# Designing a minibinder against a staphylococcal winged helix-turn-helix regulator

The target is a winged helix-turn-helix transcriptional regulator from Staphylococcus, possibly just one domain of it. The binding site is mostly helical and mixes hydrophobic side chains with charged and polar ones.

Target sequence: QLCNRTLKSKWVLDIIFQLKISSLSFMQLLENIDGINKRILSLTLKKLKNEDIIKLANTEDKKYYLSNYGDTIFLIICELGYWNKENF

Starting binder, 91 residues: NDEDDDEEREAVKIAQKLLKEFKKKATKIIRRRRAADDGADDDDDDKDIAELLKAMLKLIKLAREYKEAGFTDVAPLIITTLESVITAVFL

This is the structural model for those sequences.
Amino acid sequence: QLCNRTLKSKWVLDIIFQLKISSLSFMQLLENIDGINKRILSLTLKKLKNEDIIKLANTEDKKYYLSNYGDTIFLIICELGYWNKENF
Amino acid sequence: NDEDDDEEREAVKIAQKLLKEFKKKATKIIRRRRAADDGADDDDDDKDIAELLKAMLKLIKLAREYKEAGFTDVAPLIITTLESVITAVFL
Repeated sequence: QLCNRTLKSKWVLDIIFQLKISSLSFMQLLENIDGINKRILSLTLKKLKNEDIIKLANTEDKKYYLSNYGDTIFLIICELGYWNKENF
Repeated sequence: NDEDDDEEREAVKIAQKLLKEFKKKATKIIRRRRAADDGADDDDDDKDIAELLKAMLKLIKLAREYKEAGFTDVAPLIITTLESVITAVFL
């Protein structure tokens, strides 16, 4: 079910998974996520920030990180992936 | 007709009721976002999202409990609903 995501949903998932590993800057995310460009990344980060799924550190590093909501969403996505792997 | 099927049918009814209320929470958020009142941030949306996420975690726990109880029909109902809602609201 999660594998039938729109292209927009793919970018959101990629960003959440990358930020679960480590806080990352805009350029680090751009480098790490295959196929994304600056425009798509900028728009997607704005959406996730407005939804309070990610936060931007107010420091010179300008690194994004998952909020508590973002951590919860990551957990839910992983649990749903586990259930799909078990083939109900 | 197996007597164990009666217990599972009751669990399905309970799950359907809980999922109906859960879907109402999701629909409220989706309709607010589609209402074309752009740029209207408010604290109610943040509370609604927090409640939705908490409900999702509770439903995942319930699905696990039903699977462990042998209620093989009800857990997929919960999981399929959760997948649909997280996609519609967050992805």

All structures and binding outcomes here come from computation, not measurement. Each trial edits the incumbent, the best design so far, and is compared with it. Target residues are labelled as such; all others belong to the binder.

## Trial 1: L53Y + R64T + A75L

In helix 2, L53 lies against target Y69, T72 and I73, and R64 forms a salt bridge with target E79. A75 in helix 3 touches target W83. What follows from L53Y + R64T + A75L?

The variant ranks far lower, with no reliable binding mode. The larger side chains at 53 and 75 may crowd the interface.

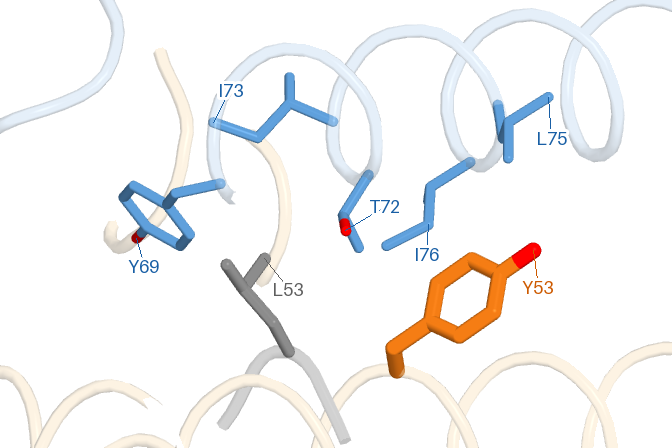
L53Y beside target Y69, T72, I73 and I76, with the old side chain gray, the new one orange and target residues blue. Each close-up shows one of several predicted models, with close polar atoms joined by dashes; the description keeps to bonds found in a majority of the models.

## Trial 2: D46P + A63L + P76F

D46 in helix 2 makes a backbone hydrogen bond to target Y69, while A63 meets target W83 and P76 meets target F88. How does D46P + A63L + P76F fare?

It is predicted to be severely damaging, leaving the binder's placement uncertain. Proline has no backbone NH and may disturb the helix, though either bulky replacement could also interfere.

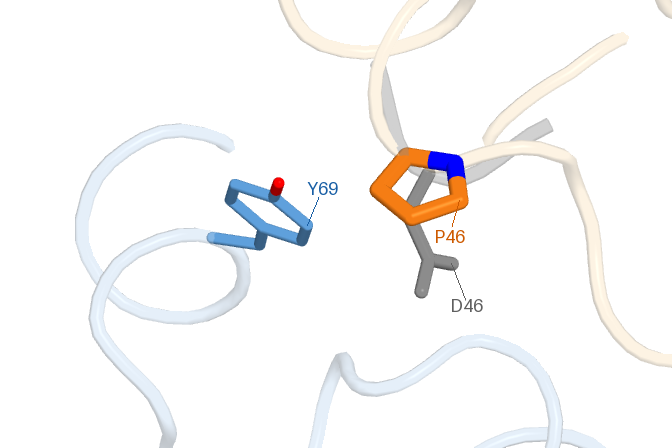
D46P near target Y69, superimposed on the incumbent's pose.

## Trial 3: D46N + L53Y + E83Q

D46 and L53 both contact target Y69. E83 in helix 3 rests on target L80 and hydrogen-bonds to target N84. What does D46N + L53Y + E83Q do?

The modelled interaction gets much weaker, and no convincing complex forms. L53Y recurs from trial 1, making tyrosine's bulk a suspect, but the two lost charges may also matter.

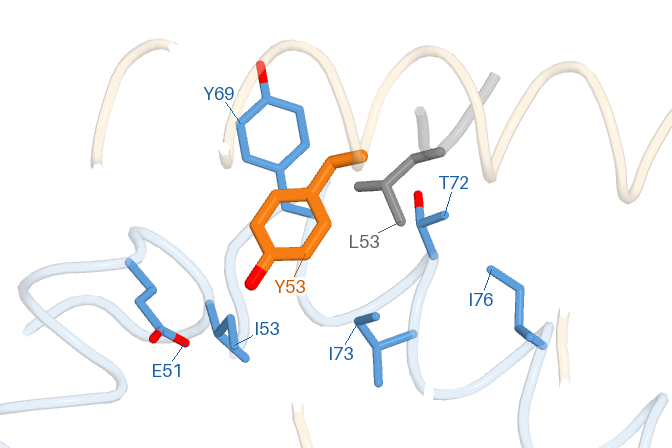
L53Y among target Y69, T72, I73 and I76.

## Trial 4: I79L + E83N

I79 in helix 3 sits against target L80 and W83, and E83 shares target L80. Where does I79L + E83N rank?

It ranks far below the incumbent, without a dependable pose. Leucine branches differently from isoleucine and asparagine is shorter than glutamate, so the fit around target L80 may suffer.

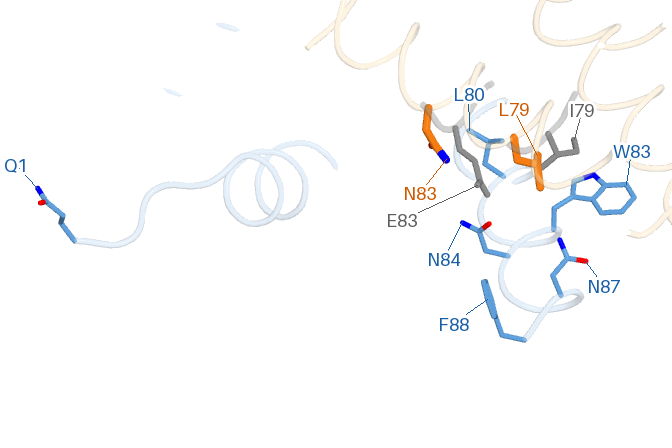
I79L + E83N near target L80, W83 and N84.

## Trial 5: P76L + E83I + V89T

Along helix 3, P76 contacts target F88, E83 contacts target L80 and N84, and V89 grazes target E51. What comes of P76L + E83I + V89T?

The set is predicted to destabilize the complex greatly. With no trustworthy structure to inspect, the cause stays open.

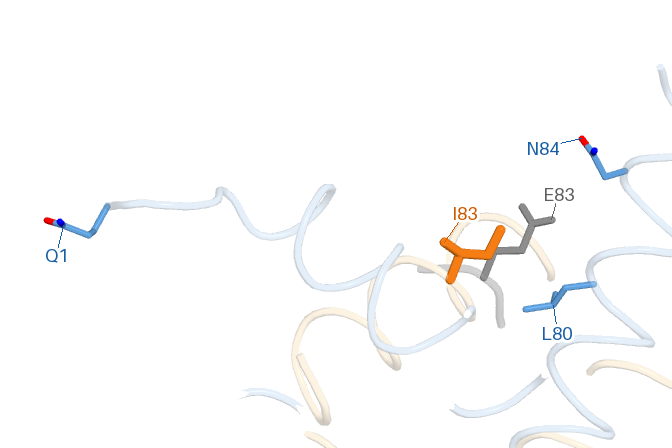
E83I beside target L80 and N84.

## Trial 6: R33W + D46M + F90M

R33 in helix 1 pairs with target E51, and D46 bonds to target Y69. F90 touches target I73 and makes a backbone hydrogen bond to target K47. How does R33W + D46M + F90M compare?

It underperforms badly in silico, with no settled pose. Losing both a salt bridge and an aromatic ring is a plausible reason.

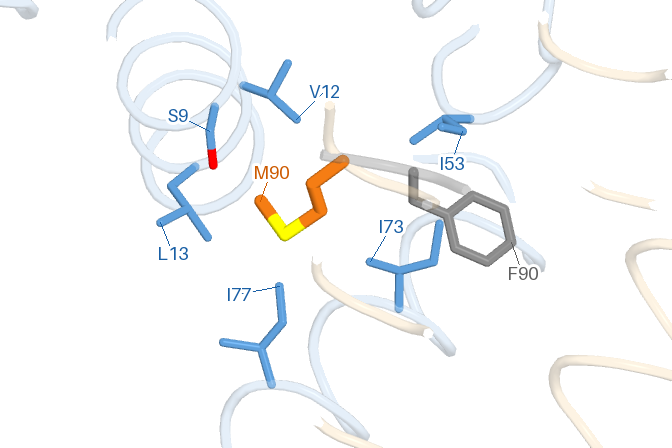
F90M near target V12, L13, I53 and I73.

## Trial 7: L53I + E83K

L53 covers target Y69, T72 and I73, and E83 reaches target L80 and N84. What is the effect of L53I + E83K?

The pair ranks much lower and cannot be placed reliably. Isoleucine branches nearer the backbone and may fit poorly, but the charge reversal at 83 could equally be responsible.

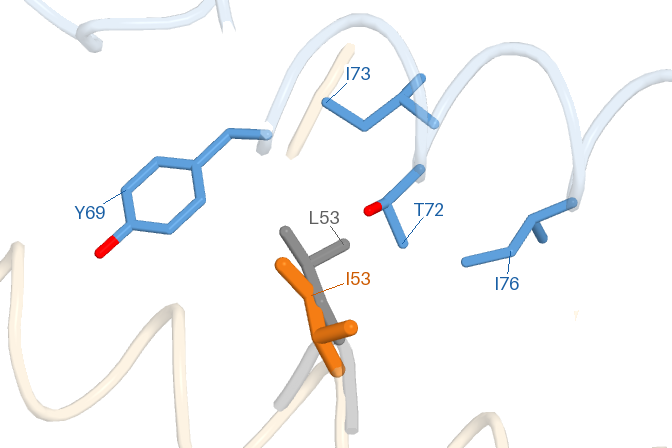
L53I by target Y69, T72, I73 and I76, overlaid on the incumbent's pose.

## Trial 8: R64L + L91K

R64 pairs with target E79. The terminal L91 nestles against target S9, V12 and L13, with a backbone hydrogen bond to target S9. What happens with R64L + L91K?

The modelled interaction weakens sharply, and the binding mode becomes uncertain. Lysine probably suits this hydrophobic patch poorly, especially with target R5, K8 and K47 nearby.

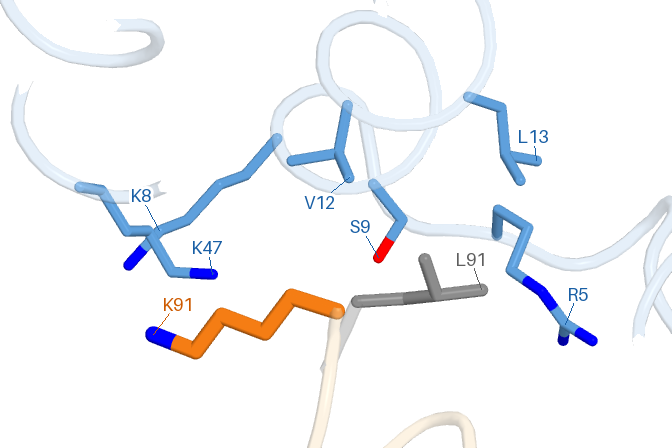
L91K near target R5, K8, V12, L13 and K47, superimposed on the incumbent's pose.

## Trial 9: A63L + P76L + F90Y

A63, P76 and F90 lie against target W83, F88 and I73, respectively. How does A63L + P76L + F90Y perform?

It is predicted to be very damaging, and no credible pose emerges. All three side chains grow, so crowding is possible, and tyrosine brings a hydroxyl into largely nonpolar surroundings.

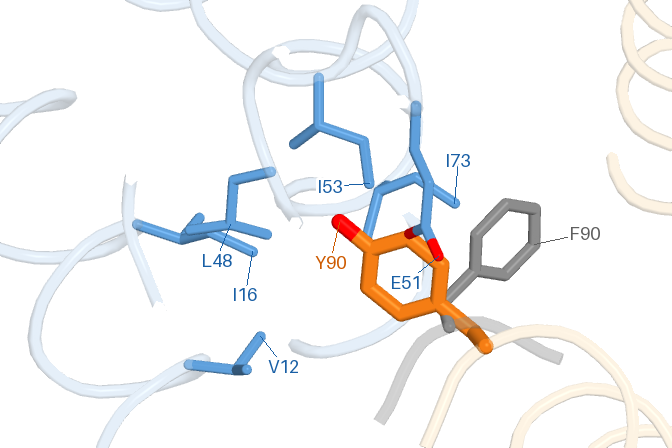
F90Y among target V12, I16, L48, I53 and I73.

## Trial 10: I60L + K67H + P76R

In helix 2, I60 touches target I76 and E79, and K67 touches target W83. P76 meets target F88. What does I60L + K67H + P76R bring?

The variant outperforms the incumbent in silico and replaces it. L60 and R76 keep their predecessors' partners, while H67 stays on target W83 and adds a hydrogen bond to target N87. That bond may help, as may leucine's preference for helices, but no edit is tested alone.

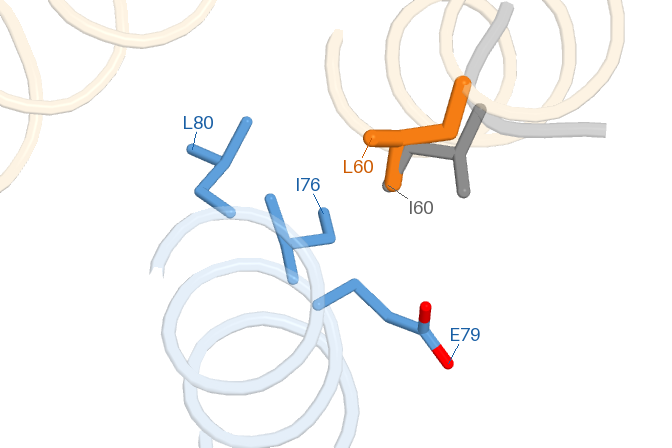
I60L beside target I76, E79 and L80.

## Trial 11: D46Q + A50G

D46 bonds to target Y69 but sits close to the similarly charged target D52. A50, a turn along helix 2, rests on target Y69. Where does D46Q + A50G land?

It ranks higher, and both edits are carried forward. Q46 keeps the bond to target Y69, touches target D52 and hydrogen-bonds to the backbone of target N50. G50 only brushes target Y69, and I49 gains contact with target E51. Relief of charge repulsion probably helps. Since the variants with neutral P46, N46 and M46 ranked far lower, glutamine's polar reach may matter too.

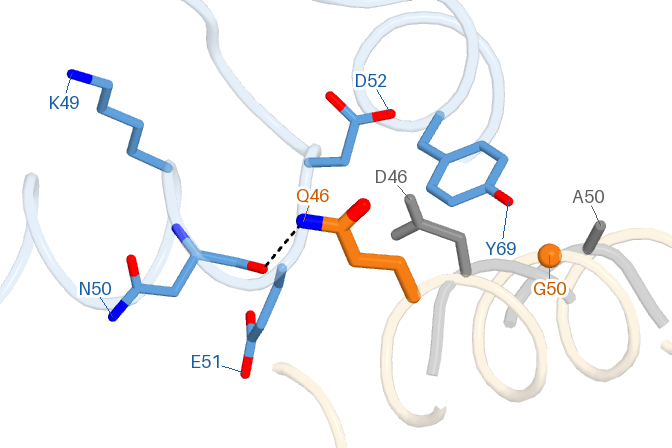
D46Q + A50G near target N50, E51, D52 and Y69.

## Trial 12: I49L + L60I + L91Y

I49 contacts target E51 and Y69, L60 contacts target I76 and E79, and L91 contacts target S9, V12 and L13. What results from I49L + L60I + L91Y?

The edits are predicted to destabilize the complex severely, leaving no reliable arrangement. The starting design accommodates I60, so suspicion falls more on the new branching at 49 or the large ring at 91.

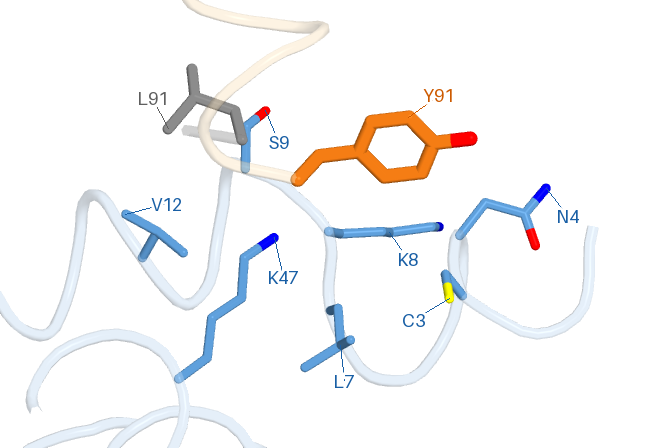
L91Y near target K8, S9, V12 and K47.

## Trial 13: I79Y + L82I

I79 touches target L80, W83 and F88, and L82 also touches target L80. How does I79Y + L82I rank?

The modelled interaction gets weaker. I82 retains its partner. Y79 hydrogen-bonds to target E79 and keeps target W83, but leaves target L80 and F88. R76 and T80 gain target W83, whereas H67 loses target W83 and N87, and L53 loses target T72. The new bond apparently cannot offset this rearrangement.

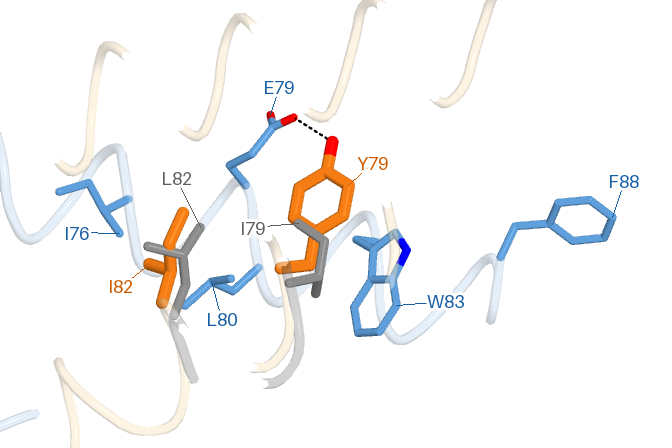
I79Y + L82I by target E79, L80, W83 and F88.

## Trial 14: A26G + G39E + D45L

A26 in helix 1 and G39 in helix 2 have no consistent target contact, and D45 just grazes target E51. What does A26G + G39E + D45L change?

The set is predicted to be advantageous and becomes the incumbent. L45 now lies against target E51, while G26 and E39 make no lasting contact and I86 loses a contact with target I77. Replacing an acid with a nonpolar side chain beside a glutamate is the likeliest benefit, though the other edits could act through the fold.

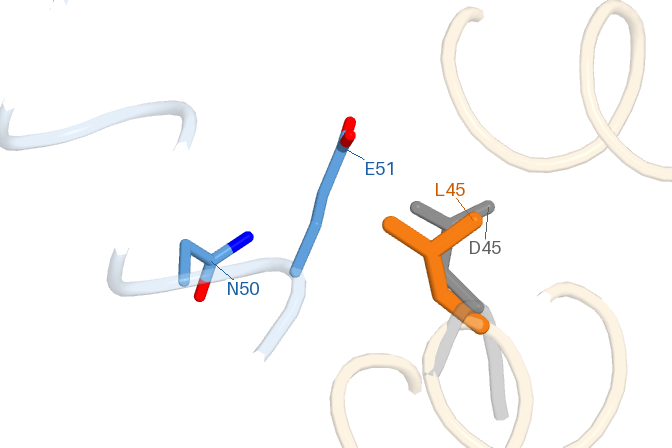
D45L beside target N50 and E51.

## Trial 15: V12M + D42K + E83T

V12 has no regular target partner, D42 skims target N50, and E83 engages target L80 and N84. How does V12M + D42K + E83T compare?

It is predicted to be tolerated, ranking about level, and the incumbent stays. M12 finds no partner, K42 settles against target N50, and T83 loses the hydrogen bond and most contact with target L80. Either the E83 contacts are dispensable or K42 compensates, so losing them may not explain the earlier results.

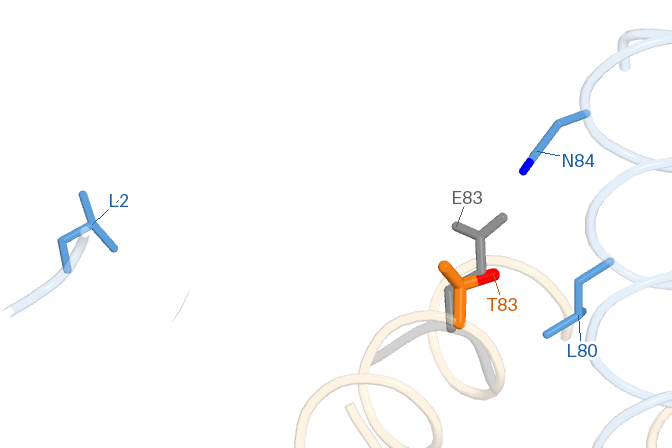
E83T near target L2, L80 and N84.

## Trial 16: L53Q + R76H + L91D

L53 lies on target Y69, T72 and I73, R76 on target F88, and L91 on target S9, V12 and L13. What follows from L53Q + R76H + L91D?

The variant ranks far lower and has no dependable binding mode. Two leucines on largely hydrophobic patches become polar, which probably makes burying them costly.

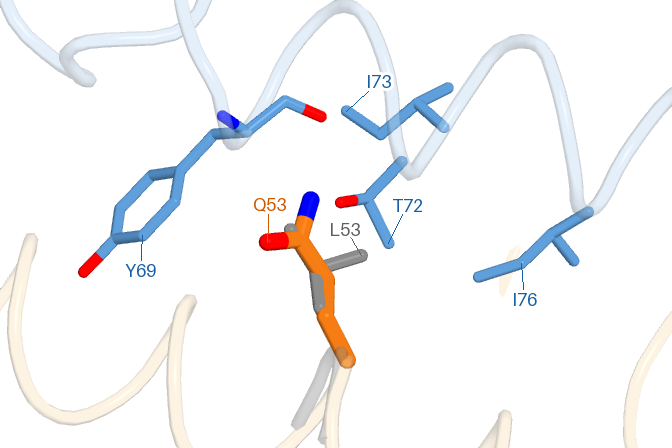
L53Q by target Y69, T72, I73 and I76, overlaid on the incumbent's pose.

## Trial 17: L45N + R64Y + I79V

L45 rests on target E51, and I79 on target L80 and W83. R64 now only brushes target E79 and W83. How does L45N + R64Y + I79V fare?

It underperforms in silico. Y64 hydrogen-bonds to target E79 and lies against target W83, but N45 nearly loses target E51 and the shorter V79 loses target L80. As in trial 13, lost packing seems to outweigh a new hydrogen bond.

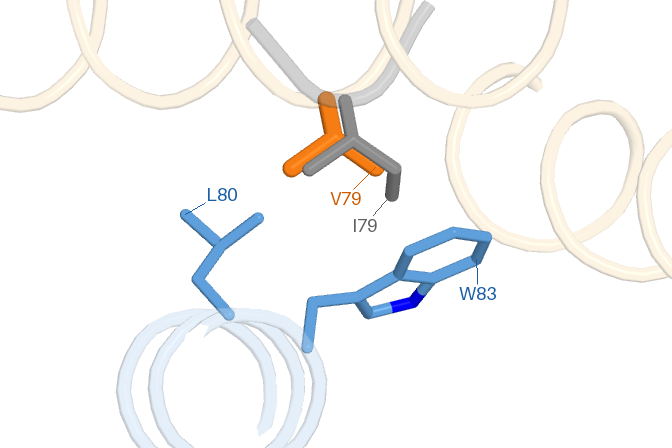
I79V beside target L80 and W83.

## Trial 18: R64W + R76Y + F90E

R64 grazes target E79 and W83, R76 meets target F88, and F90 sits against target I53 and I73. What is the effect of R64W + R76Y + F90E?

It is predicted to be highly damaging, with no convincing pose. A charge against two isoleucines is a likely cause, although the new rings may also clash.

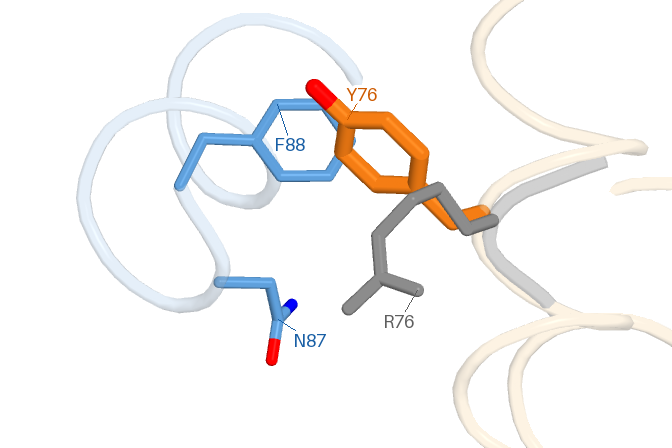
R76Y near target N87 and F88, superimposed on the incumbent's pose.

## The final design and what the target wants

The best design comes from trial 14 and carries A26G + G39E + D45L + D46Q + A50G + I60L + K67H + P76R. It ranks far above the start, and its interface is predicted with confidence.

Final sequence: NDEDDDEEREAVKIAQKLLKEFKKKGTKIIRRRRAADDEADDDDLQKDIGELLKAMLKLLKLAREYHEAGFTDVARLIITTLESVITAVFL

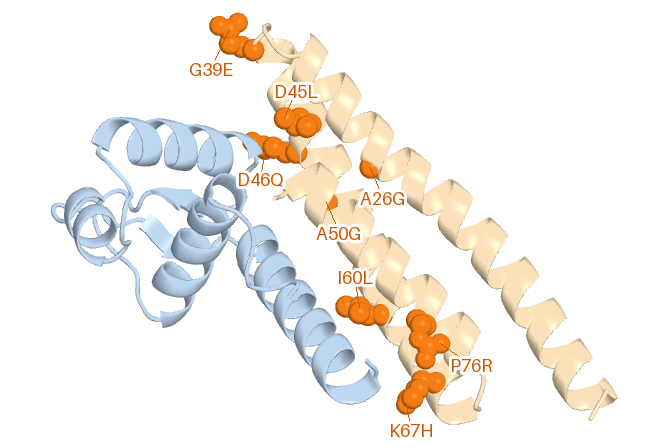
The final complex, with the target pale blue, the binder pale orange and side chains that differ from the start as orange spheres.

The predictions favor a hydrophobic core of aliphatic side chains. I49, L53, M56, L57, L60 and I86 cover the stretch from target Y69 to I76, while I79 and L82 hold target L80. F90 and L91 extend this to target I53, I73, V12 and L13. Every variant altering 53, 79, 90 or 91 ranks lower, though always alongside other edits.

Near acidic target E51 and D52, the predictions favor nonpolar L45 and neutral, hydrogen-bonding Q46, with R33 supplying a salt bridge. Around target W83 and F88, they favor H67 and R76, with alanine kept at 63 and 75. Position 83 accepts glutamate or, in one combination, threonine.

They argue against acids facing the acidic patch, polar or charged replacements for the core's hydrophobic residues, extra bulk in the core, and trading established packing for a hydrogen bond.